The target was a RelE/ParE family toxin from Streptomycetaceae, one half of a type II toxin-antitoxin pair. The binder was a nanobody of 126 residues, and both chains are numbered sequentially. Every structure here was computed, and every outcome was inferred from scores on those predicted interfaces; nothing was measured.

Target sequence: MSRYRITYSHRAETGLASLAPGVRTQVESQIARSVGNDPYGHGSAPVGKDKDLRDATIGRFVIIRYKITSNALVVTVLRAVAPW

Starting design: QVQLQESGGGLVQAGGSLRLSCAASGNIDNIIAVGWYRQAPGKERELVASIFSSGIAGYADSVKGRFTISRDNAKNTVYLQMNSLKPEDTAVYYCAAVDWELLTGFNIGESSYIYWGQGTQVTVSS

Backbone model:
């Protein structure tokens, strides 16, 4: 149902693997519902001058960096970390 | 490399306010987090406040409600607004930053902060 297809880099997969499987599923679902439908929207911030490279907080615990390829309707999650 | 420069420290009476600034330069696009640490003589260094590239911020319990961290992306500067200052807030305040590319773990802790400023003294008199 999301407007954008979500893909994950190897580094992002490695980071998300640190989460318990149920938590990981919830985080991935939130990414699809939020970033997948409005990748430029609330809760994201551009990195430097590149409006298509963004950081966002997912749930309360995970920060992701992702790249938008708008002409292909793809979001690539590049990295995921926990702030604490 | 990233350079961090603190400013805004000084002497202030209890109950007063100060605003610290942390200006970042160099290869700053990879900075995920900026934190303010403080160290009083004879005490261990402690995280006071942090702000992340996503906009989320956190505070030590001892400063919640009195200190506010904020970011001005146009100036590449992070601020720490310190209100209702107490003598216990007396310390050297350090700005520090976490780099996405050099981060080796999933969770961010003190060892994740690899860029450090030289520190600015804050002294709160009775």
């Amino acid at each position: 149902m999301s407007r954008y297809r979500i893909t994950y880099s190897h580094r992002a997969e490695t980071g998300l693997a640190s989460l318990a499987p149920g938590v990981r599923t919830q985080v991935e679902s939130q990414i699809a519902r939020s970033v997948g439908n409005d990748p430029y929207g609330h809760g994201s911030a551009p990195v430097g001058k590149d409006k298509d490279l963004r950081d966002a907080t997912i749930g309360r615990f995970v920060i992701i960096r992702y790249k938008i390829t708008s002409n292909a309707l793809v979001v690539t999650v590049l990295r995921a970390v926990a702030p604490w | 490399q990233v350079q961090l420069q603190e400013s805004g420290g000084g002497l202030v009476q209890a109950g007063g306010s100060l605003r610290l600034s942390c200006a970042a330069s160099g290869n700053i696009d990879n900075i995920i987090a900026v934190g303010w640490y403080r160290q009083a003589p004879g005490k261990e260094r402690e995280l006071v406040a942090s702000i992340f590239s996503s906009g989320i911020a956190g505070y030590a319990d001892s400063v919640k409600g009195r200190f506010t961290i904020s970011r001005d992306n146009a100036k590449n500067t992070v601020y720490l607004q310190m209100n209702s200052l107490k003598p216990e807030d007396t310390a050297v305040y350090y700005c520090a930053a976490v780099d996405w590319e050099l981060l080796t773990g999933f969770n961010i802790g003190e060892s994740s902060y690899i860029y450090w400023g030289q520190g600015t003294q804050v002294t709160v008199s009775s």

In the starting model, all three CDRs of the nanobody met the toxin. In CDR3, F106 sat among the target's G15, S18, L19, A80, V81 and A82, while its backbone paired with that of A82. I108 made a second backbone pairing with A82 and touched P83. W100 lay across I63, I64, R65, R79 and V81, E101 formed a salt bridge with R11, L103 contacted V81, and N107 bonded to the backbone of W84. In CDR2, F52 rested on I63 and P83, S53 and S54 hydrogen-bonded to D55 and T57, and I56 touched W84. D29, in CDR1, lay beside V47 and bonded through its backbone to R65. This design was the first reference.

## S54F and F106G

Under S54F and F106G, binding to the target was predicted to be worse, so the reference stayed as it was. Binder S54 had bonded to target T57 and touched A56, and F106 had filled the patch from G15 to A82. The model placed neither replacement with confidence. Glycine has no side chain to fill the space a phenylalanine leaves, which probably hurt, but the mutations came together and their effects cannot be separated.

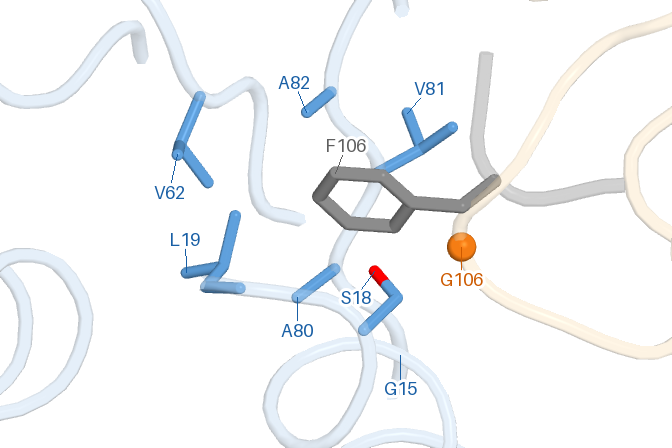
Close-up of F106G, with the old side chain in gray, the new residue in orange and target residues including G15, S18, L19, V81 and A82 in blue. In every panel, a dashed line is a polar contact in that particular model; the text follows the consensus of the predictions, so the two can differ.

## I56L and N107R

The I56L, N107R mutant should bind the target more avidly than the reference, by prediction, and it became the new reference. In CDR2, I56 had touched only W84 of the target; L56 reached I63 and P83 instead. In CDR3, R107 kept the side-chain bond to the backbone of W84 and added contact with A82. The wider contact at both positions may explain the gain, though the pair was not split.

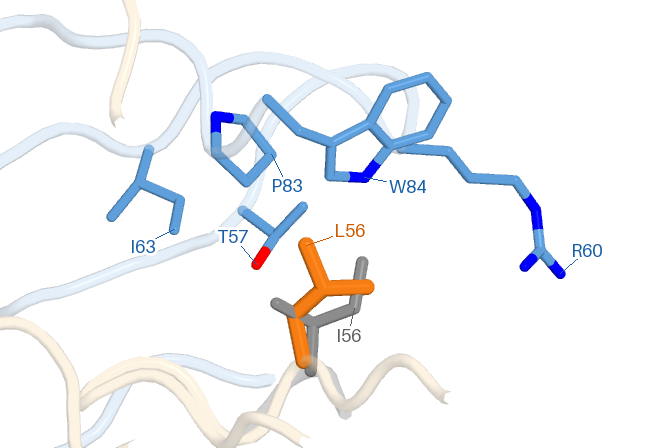
Close-up of I56L near target residues I63, P83 and W84.

## F52E

Following F52E, the modelled complex with the target was less stable, and the mutation was dropped. F52, in CDR2, had rested on I63 and P83. E52 still touched I63 and gained a hydrogen bond to T57, but it lost P83. Elsewhere, L56 also let go of P83, and F106 of L19 and A80. A charged side chain probably suits this nonpolar part of the toxin less well than an aromatic ring.

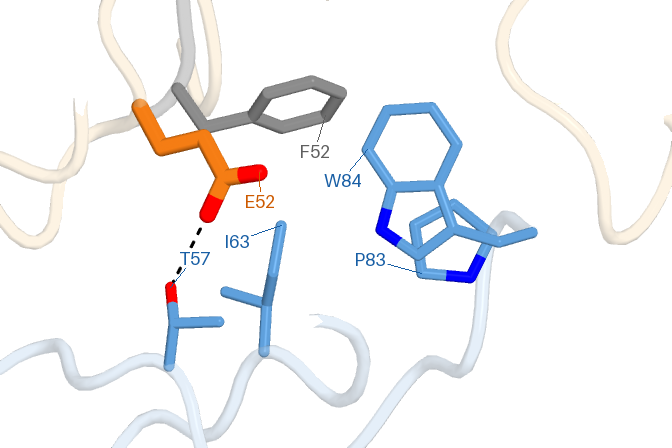
Close-up of F52E, with target residues T57, I63, P83 and W84.

## D29N and R107V

Our calculations indicated that D29N with R107V was neutral toward complex formation with the target, and the reference was kept. N29 still touched V47 but lost the backbone bond to R65, and neighboring N30 lost its own bond to R65. V107 kept contact with W84 but gave up A82 and the bond to the W84 backbone. In return, F52 reached W84 and I108 reached V81. Those gains may have offset the losses.

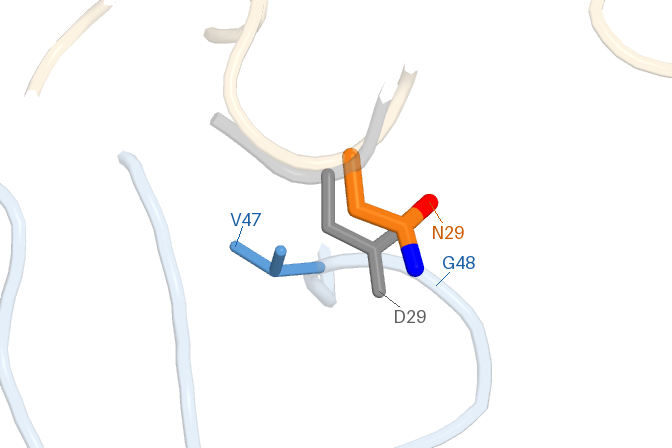
Close-up of D29N beside target residues V47 and G48.

## W100K

The interaction between the target and the W100K variant was predicted to suffer badly, and the mutation was not carried forward. In the reference, W100 of CDR3 lay against I63, R65, R79 and V81, with a backbone bond to R79. The model could not place K100 confidently. Repulsion is the likely reason: lysine brings a positive charge to a spot flanked by two target arginines.

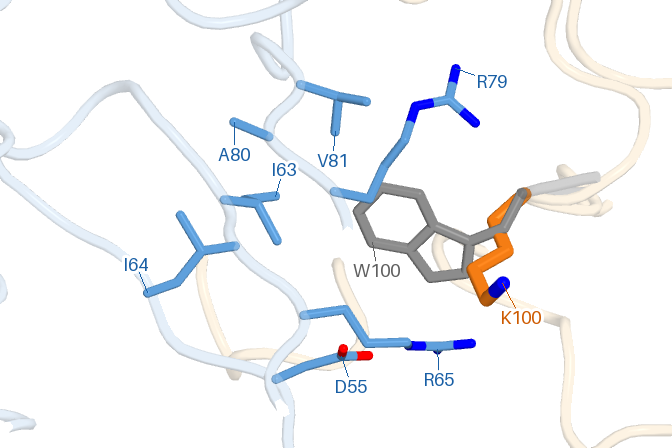
Close-up of W100K, with target residues including I63, R65, R79 and V81.

## F52W and S53R

Under F52W and S53R, binding to the target was predicted to be worse, and the reference stood. W52 kept F52's contacts with I63 and P83 and added V81. R53 turned S53's hydrogen bond to D55 into a salt bridge and touched V47, but its positive charge also came close to target R65. D29 lost its backbone bond to R65, S54 its contact with T57, and W100 its contact with I63. The crowding of like charges may have contributed, but neither mutation can be singled out.

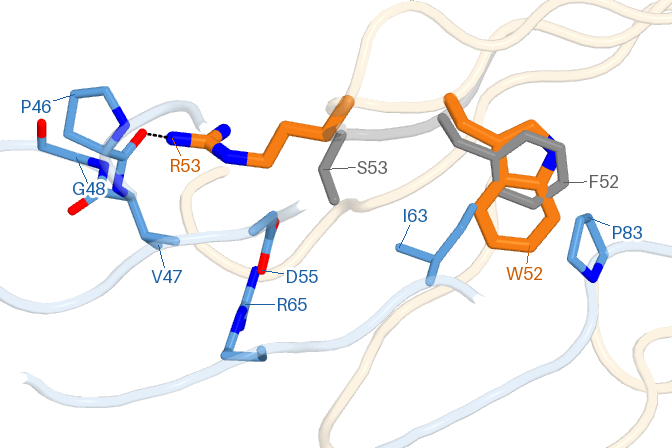
Close-up of F52W and S53R, with target residues including V47, D55, I63, R65 and P83.

## F106M

The F106M mutant should bind the target less avidly than the reference, according to the prediction, and was set aside. M106 kept the backbone pairing with A82 and its contacts with G15 and S18, but its side chain no longer met L19, A80, V81 or A82. L56 also lost P83, and I108 lost its backbone pairing with A82. Methionine, slimmer and without a ring, probably filled this patch less completely.

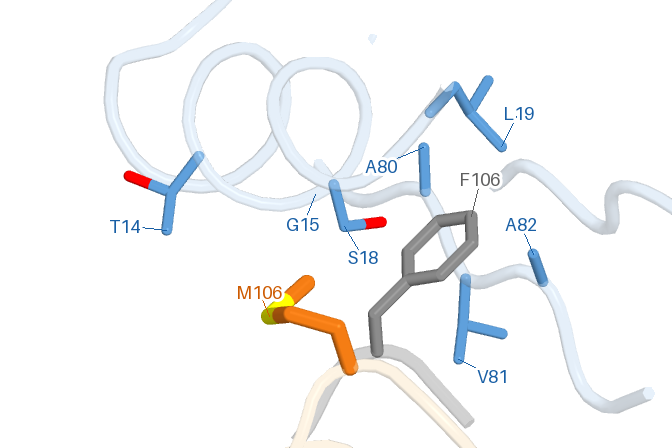
Close-up of F106M among target residues including G15, S18, L19, A80, V81 and A82.

## D29H

Following D29H, the modelled complex with the target was equally stable, and the reference was retained. H29 kept the backbone bond to R65, which does not depend on the side chain, but lost contact with V47. F52 gained contact with W84. The side chain at this edge of CDR1 seemed to matter little.

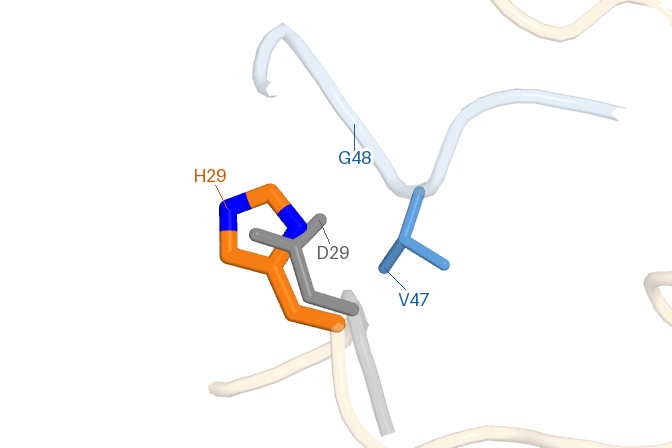
Close-up of D29H, with target residues V47 and G48.

## W100L

Our calculations indicated that W100L strongly favored complex formation with the target, and it joined I56L and N107R in the new reference. L100 kept the contacts with R65 and R79 and the backbone bond to R79, but gave up I63 and V81. F52 gained W84, while N30 lost its bond to R65. On balance the contacts became fewer, so they do not explain so large a gain.

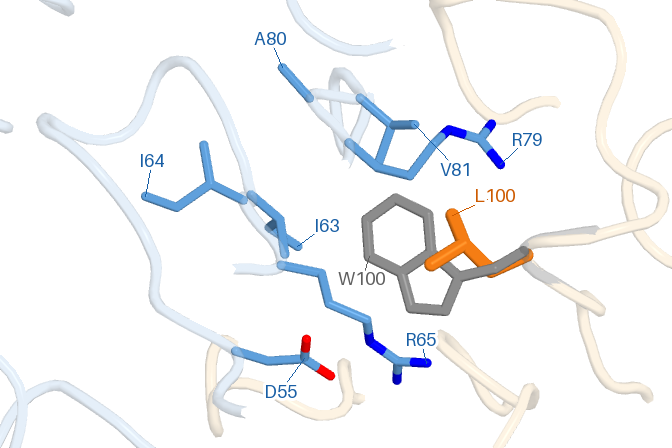
Close-up of W100L, with target residues including I63, R65, R79 and V81.

## D29E and F106L

The interaction between the target and the D29E, F106L variant was predicted to suffer severely, and the reference held. E29 kept the backbone bond to R65 but lost V47, just as H29 had. L106 kept G15, L19, V81, A82 and the backbone pairing, but lost S18 and A80. R107 also lost A82, while L56 gained I63 and the L103 backbone bonded to R79. Losing the ring at 106 is the likelier cause, since F106M had also done worse, but the pair was never separated.

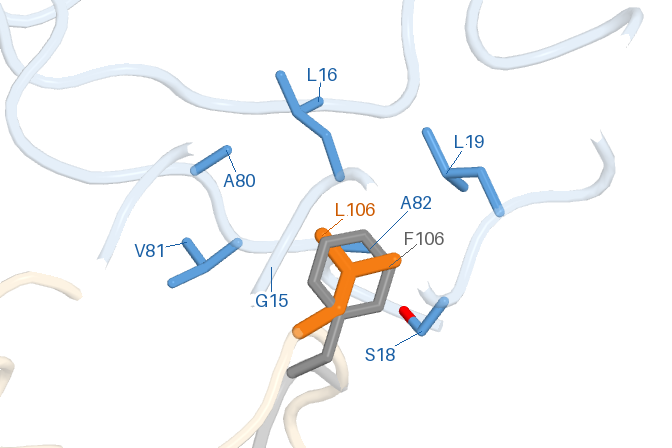
Close-up of F106L, with target residues including G15, S18, L19, A80, V81 and A82.

## S54T and L56A

Under S54T and L56A, binding to the target was predicted to be unaffected, and neither mutation was kept. T54 held the hydrogen bond to T57 and the contacts with D55 and A56. A56 of the binder was too short to reach P83 and W84, which L56 had touched, and only grazed T57. The backbone of L103 gained a bond to R79. A loss at 56 may have hidden a gain at 54, which this pair could not show.

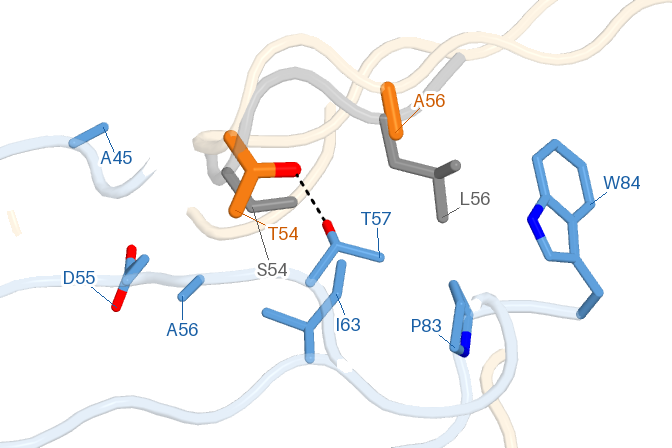
Close-up of S54T and L56A, with target residues including D55, T57, P83 and W84.

## S54T

The S54T mutant, now with L56 in place, should bind the target more avidly than the reference, by prediction, and it became the new reference. T54 made the same contacts as before. In CDR3, the E101 backbone gained a bond to R11, and the L103 backbone gained bonds to R11 and R79. Threonine keeps serine's hydroxyl, which fits the surviving bond to T57; the contacts do not show why CDR3 settled closer.

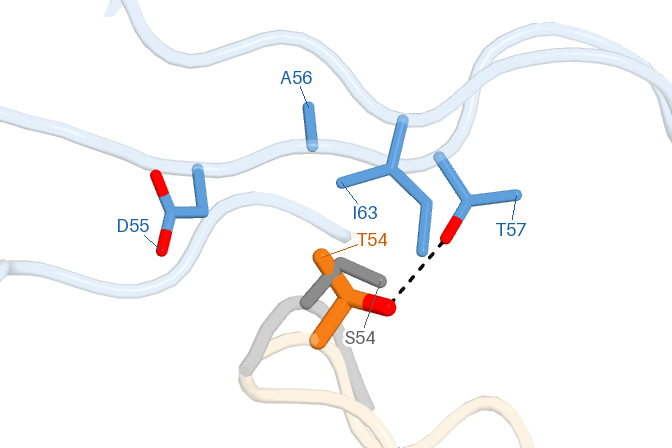
Close-up of S54T near target residues D55, A56, T57 and I63.

## L100F and L103Y

Following L100F and L103Y, the modelled complex with the target was less stable, and the reference stayed. F100 kept R65 and R79 and added V81. Y103 lost V81 and its backbone bond to R11, keeping the one to R79. E101's backbone bond to R11 went too, as did D29's contact with V47 and S53's with D55, despite small gains by G105 and F106. The added bulk may have disturbed the fit, but the two mutations cannot be told apart.

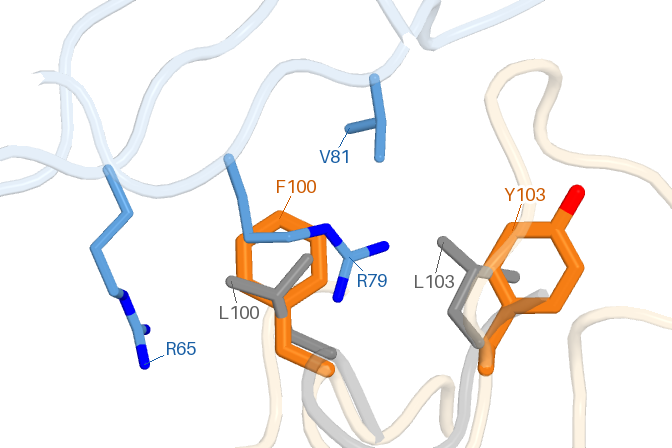
Close-up of L100F and L103Y, with target residues R65, R79 and V81.

## E101M and G105A

Our calculations indicated that E101M with G105A was neutral toward complex formation with the target, and the reference was unchanged. E101 had held R11 through a salt bridge and a backbone bond; M101 lost both and only grazed R11 and R79. Position 105 stayed at the fringe of V81 either way. The contacts do not explain why losing a salt bridge cost nothing.

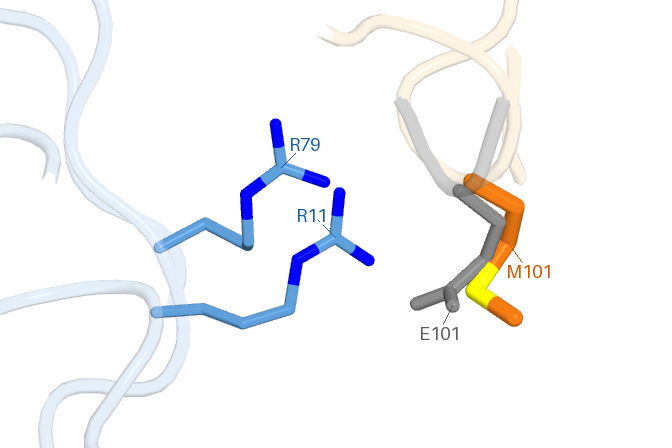
Close-up of E101M, with target residues R11 and R79.

## A57F

The interaction between the target and the A57F variant was predicted to be unaffected, and the reference remained. Alanine and phenylalanine alike only skimmed W84 from the end of CDR2, while L100 picked up V81. A side chain with so little contact probably has little influence.

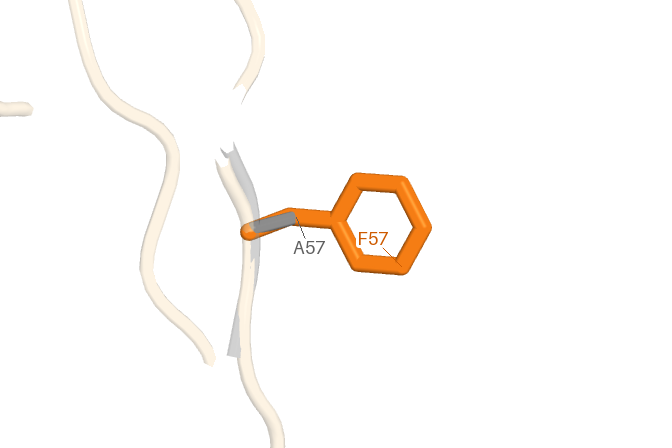
Close-up of A57F, where no target residue lies close enough to be drawn.

## N30E and I32R

Under N30E and I32R, binding to the target was predicted to be far worse, and the reference was kept. E30 bonded to the backbone of G48, and R32 to that of P46, with a salt bridge to D55. Binder D99 and E101 also formed salt bridges with R65. Against this, I32's contact with I63 was gone, D29 lost V47 and R65, and F52 lost W84. R32 also put a positive charge near R65, which may have outweighed the new polar contacts, though the mutations were not tested apart.

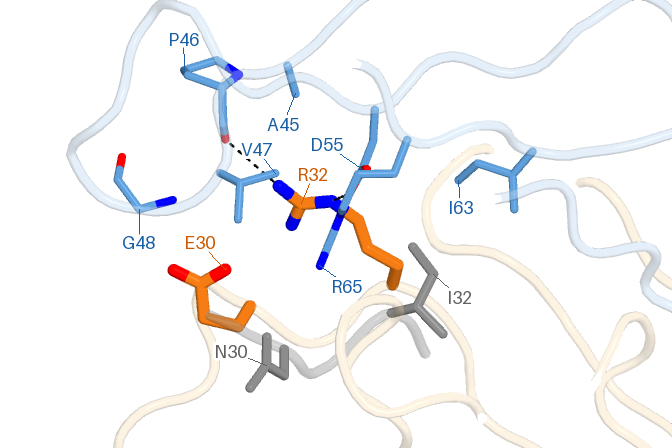
Close-up of N30E and I32R, with target residues including P46, G48, D55, I63 and R65.

## L103F

The L103F mutant should bind the target just as the reference does, by prediction, so nothing changed. F103 kept its contact with V81 and its backbone bond to R79, but it and E101 both lost their backbone bonds to R11. Another nonpolar side chain against V81 was probably an even exchange.

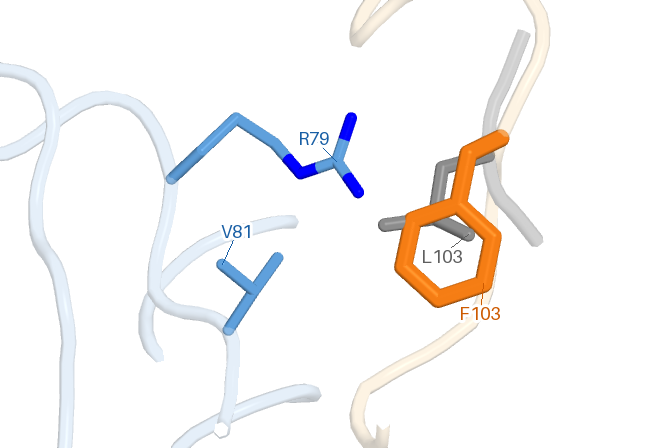
Close-up of L103F, with target residues R79 and V81.

## S53H

Following S53H, the modelled complex with the target was equally stable, and the reference stood. H53 kept the hydrogen bond to D55, added one to the backbone of P46, and touched A45 and V47. I32 gained D55 and L100 gained V81. The contacts do not explain why these additions brought no benefit.

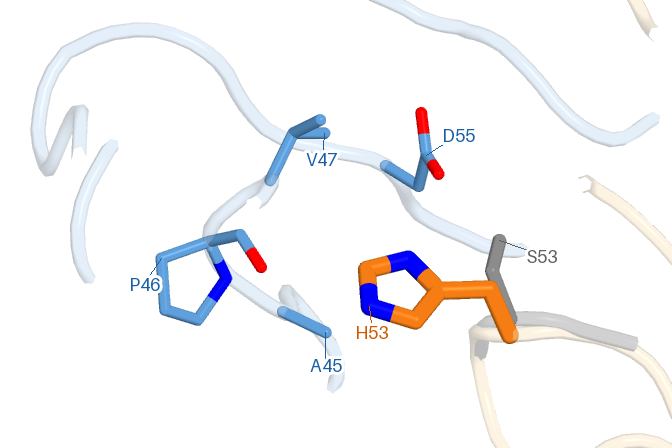
Close-up of S53H, with target residues A45, P46, V47 and D55.

## T54E

Our calculations indicated that T54E strongly disfavored complex formation with the target, and it was rejected. E54 kept the hydrogen bond to T57 and touched D55, A56 and T57, while S53 lost contact with D55 and L103 its backbone bond to R11. The likely fault is charge: glutamate put a second negative group beside D55.

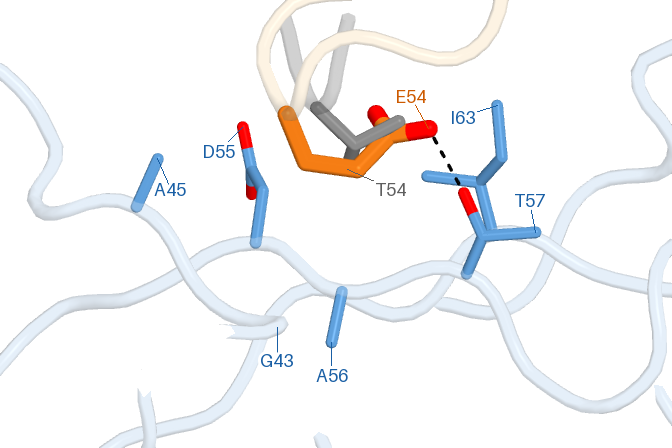
Close-up of T54E, with target residues including D55, A56, T57 and I63.

## The final design

The reference left standing carried I56L, N107R, W100L and S54T, and was predicted to bind far better than the starting design.

Final sequence: QVQLQESGGGLVQAGGSLRLSCAASGNIDNIIAVGWYRQAPGKERELVASIFSTGLAGYADSVKGRFTISRDNAKNTVYLQMNSLKPEDTAVYYCAAVDLELLTGFRIGESSYIYWGQGTQVTVSS

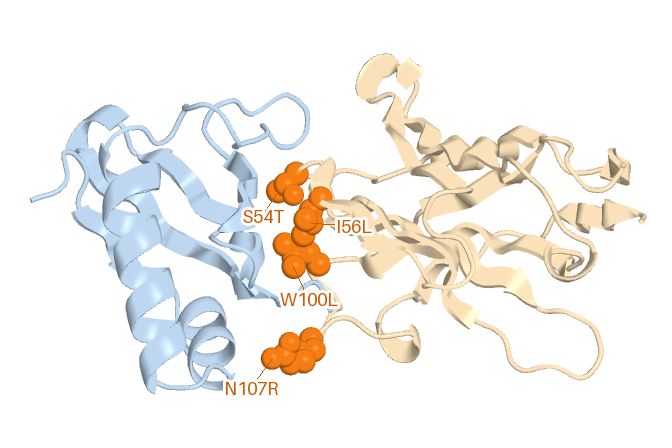
The whole final complex, with the target in pale blue, the binder in pale orange and the side chains that differ from the start as orange spheres.

## What this target wants from a binder

The predictions favor a nonpolar CDR3 core. Position 106 wants phenylalanine against G15, S18, L19 and the A80 to A82 strand: methionine alone did worse, and glycine and leucine did worse in company. Position 100, between R65 and R79, wants leucine. Tryptophan was much poorer, lysine poorer still, and phenylalanine did worse alongside L103Y.

In CDR2, position 54 wants a small hydroxyl side chain for T57, threonine over serine, and no negative charge beside D55. Position 52 favors phenylalanine over glutamate near I63 and P83; tryptophan was tried only with S53R, so it remains open. Leucine at 56 looks useful, since alanine there appeared to cancel the gain from S54T. In CDR1, isoleucine at 32 seems worth keeping against I63, though arginine was tried only with N30E.

Other positions are more forgiving. Histidine was tolerated at 29 and 53, phenylalanine at 57 and 103, and methionine at 101 alongside G105A. Arginine at 107 arrived with a gain, yet valine there, paired with D29N, cost nothing. Above all, avoid bringing positive charge up to R65 and R79, and do not count on a new salt bridge or hydrogen bond to repay a lost nonpolar contact.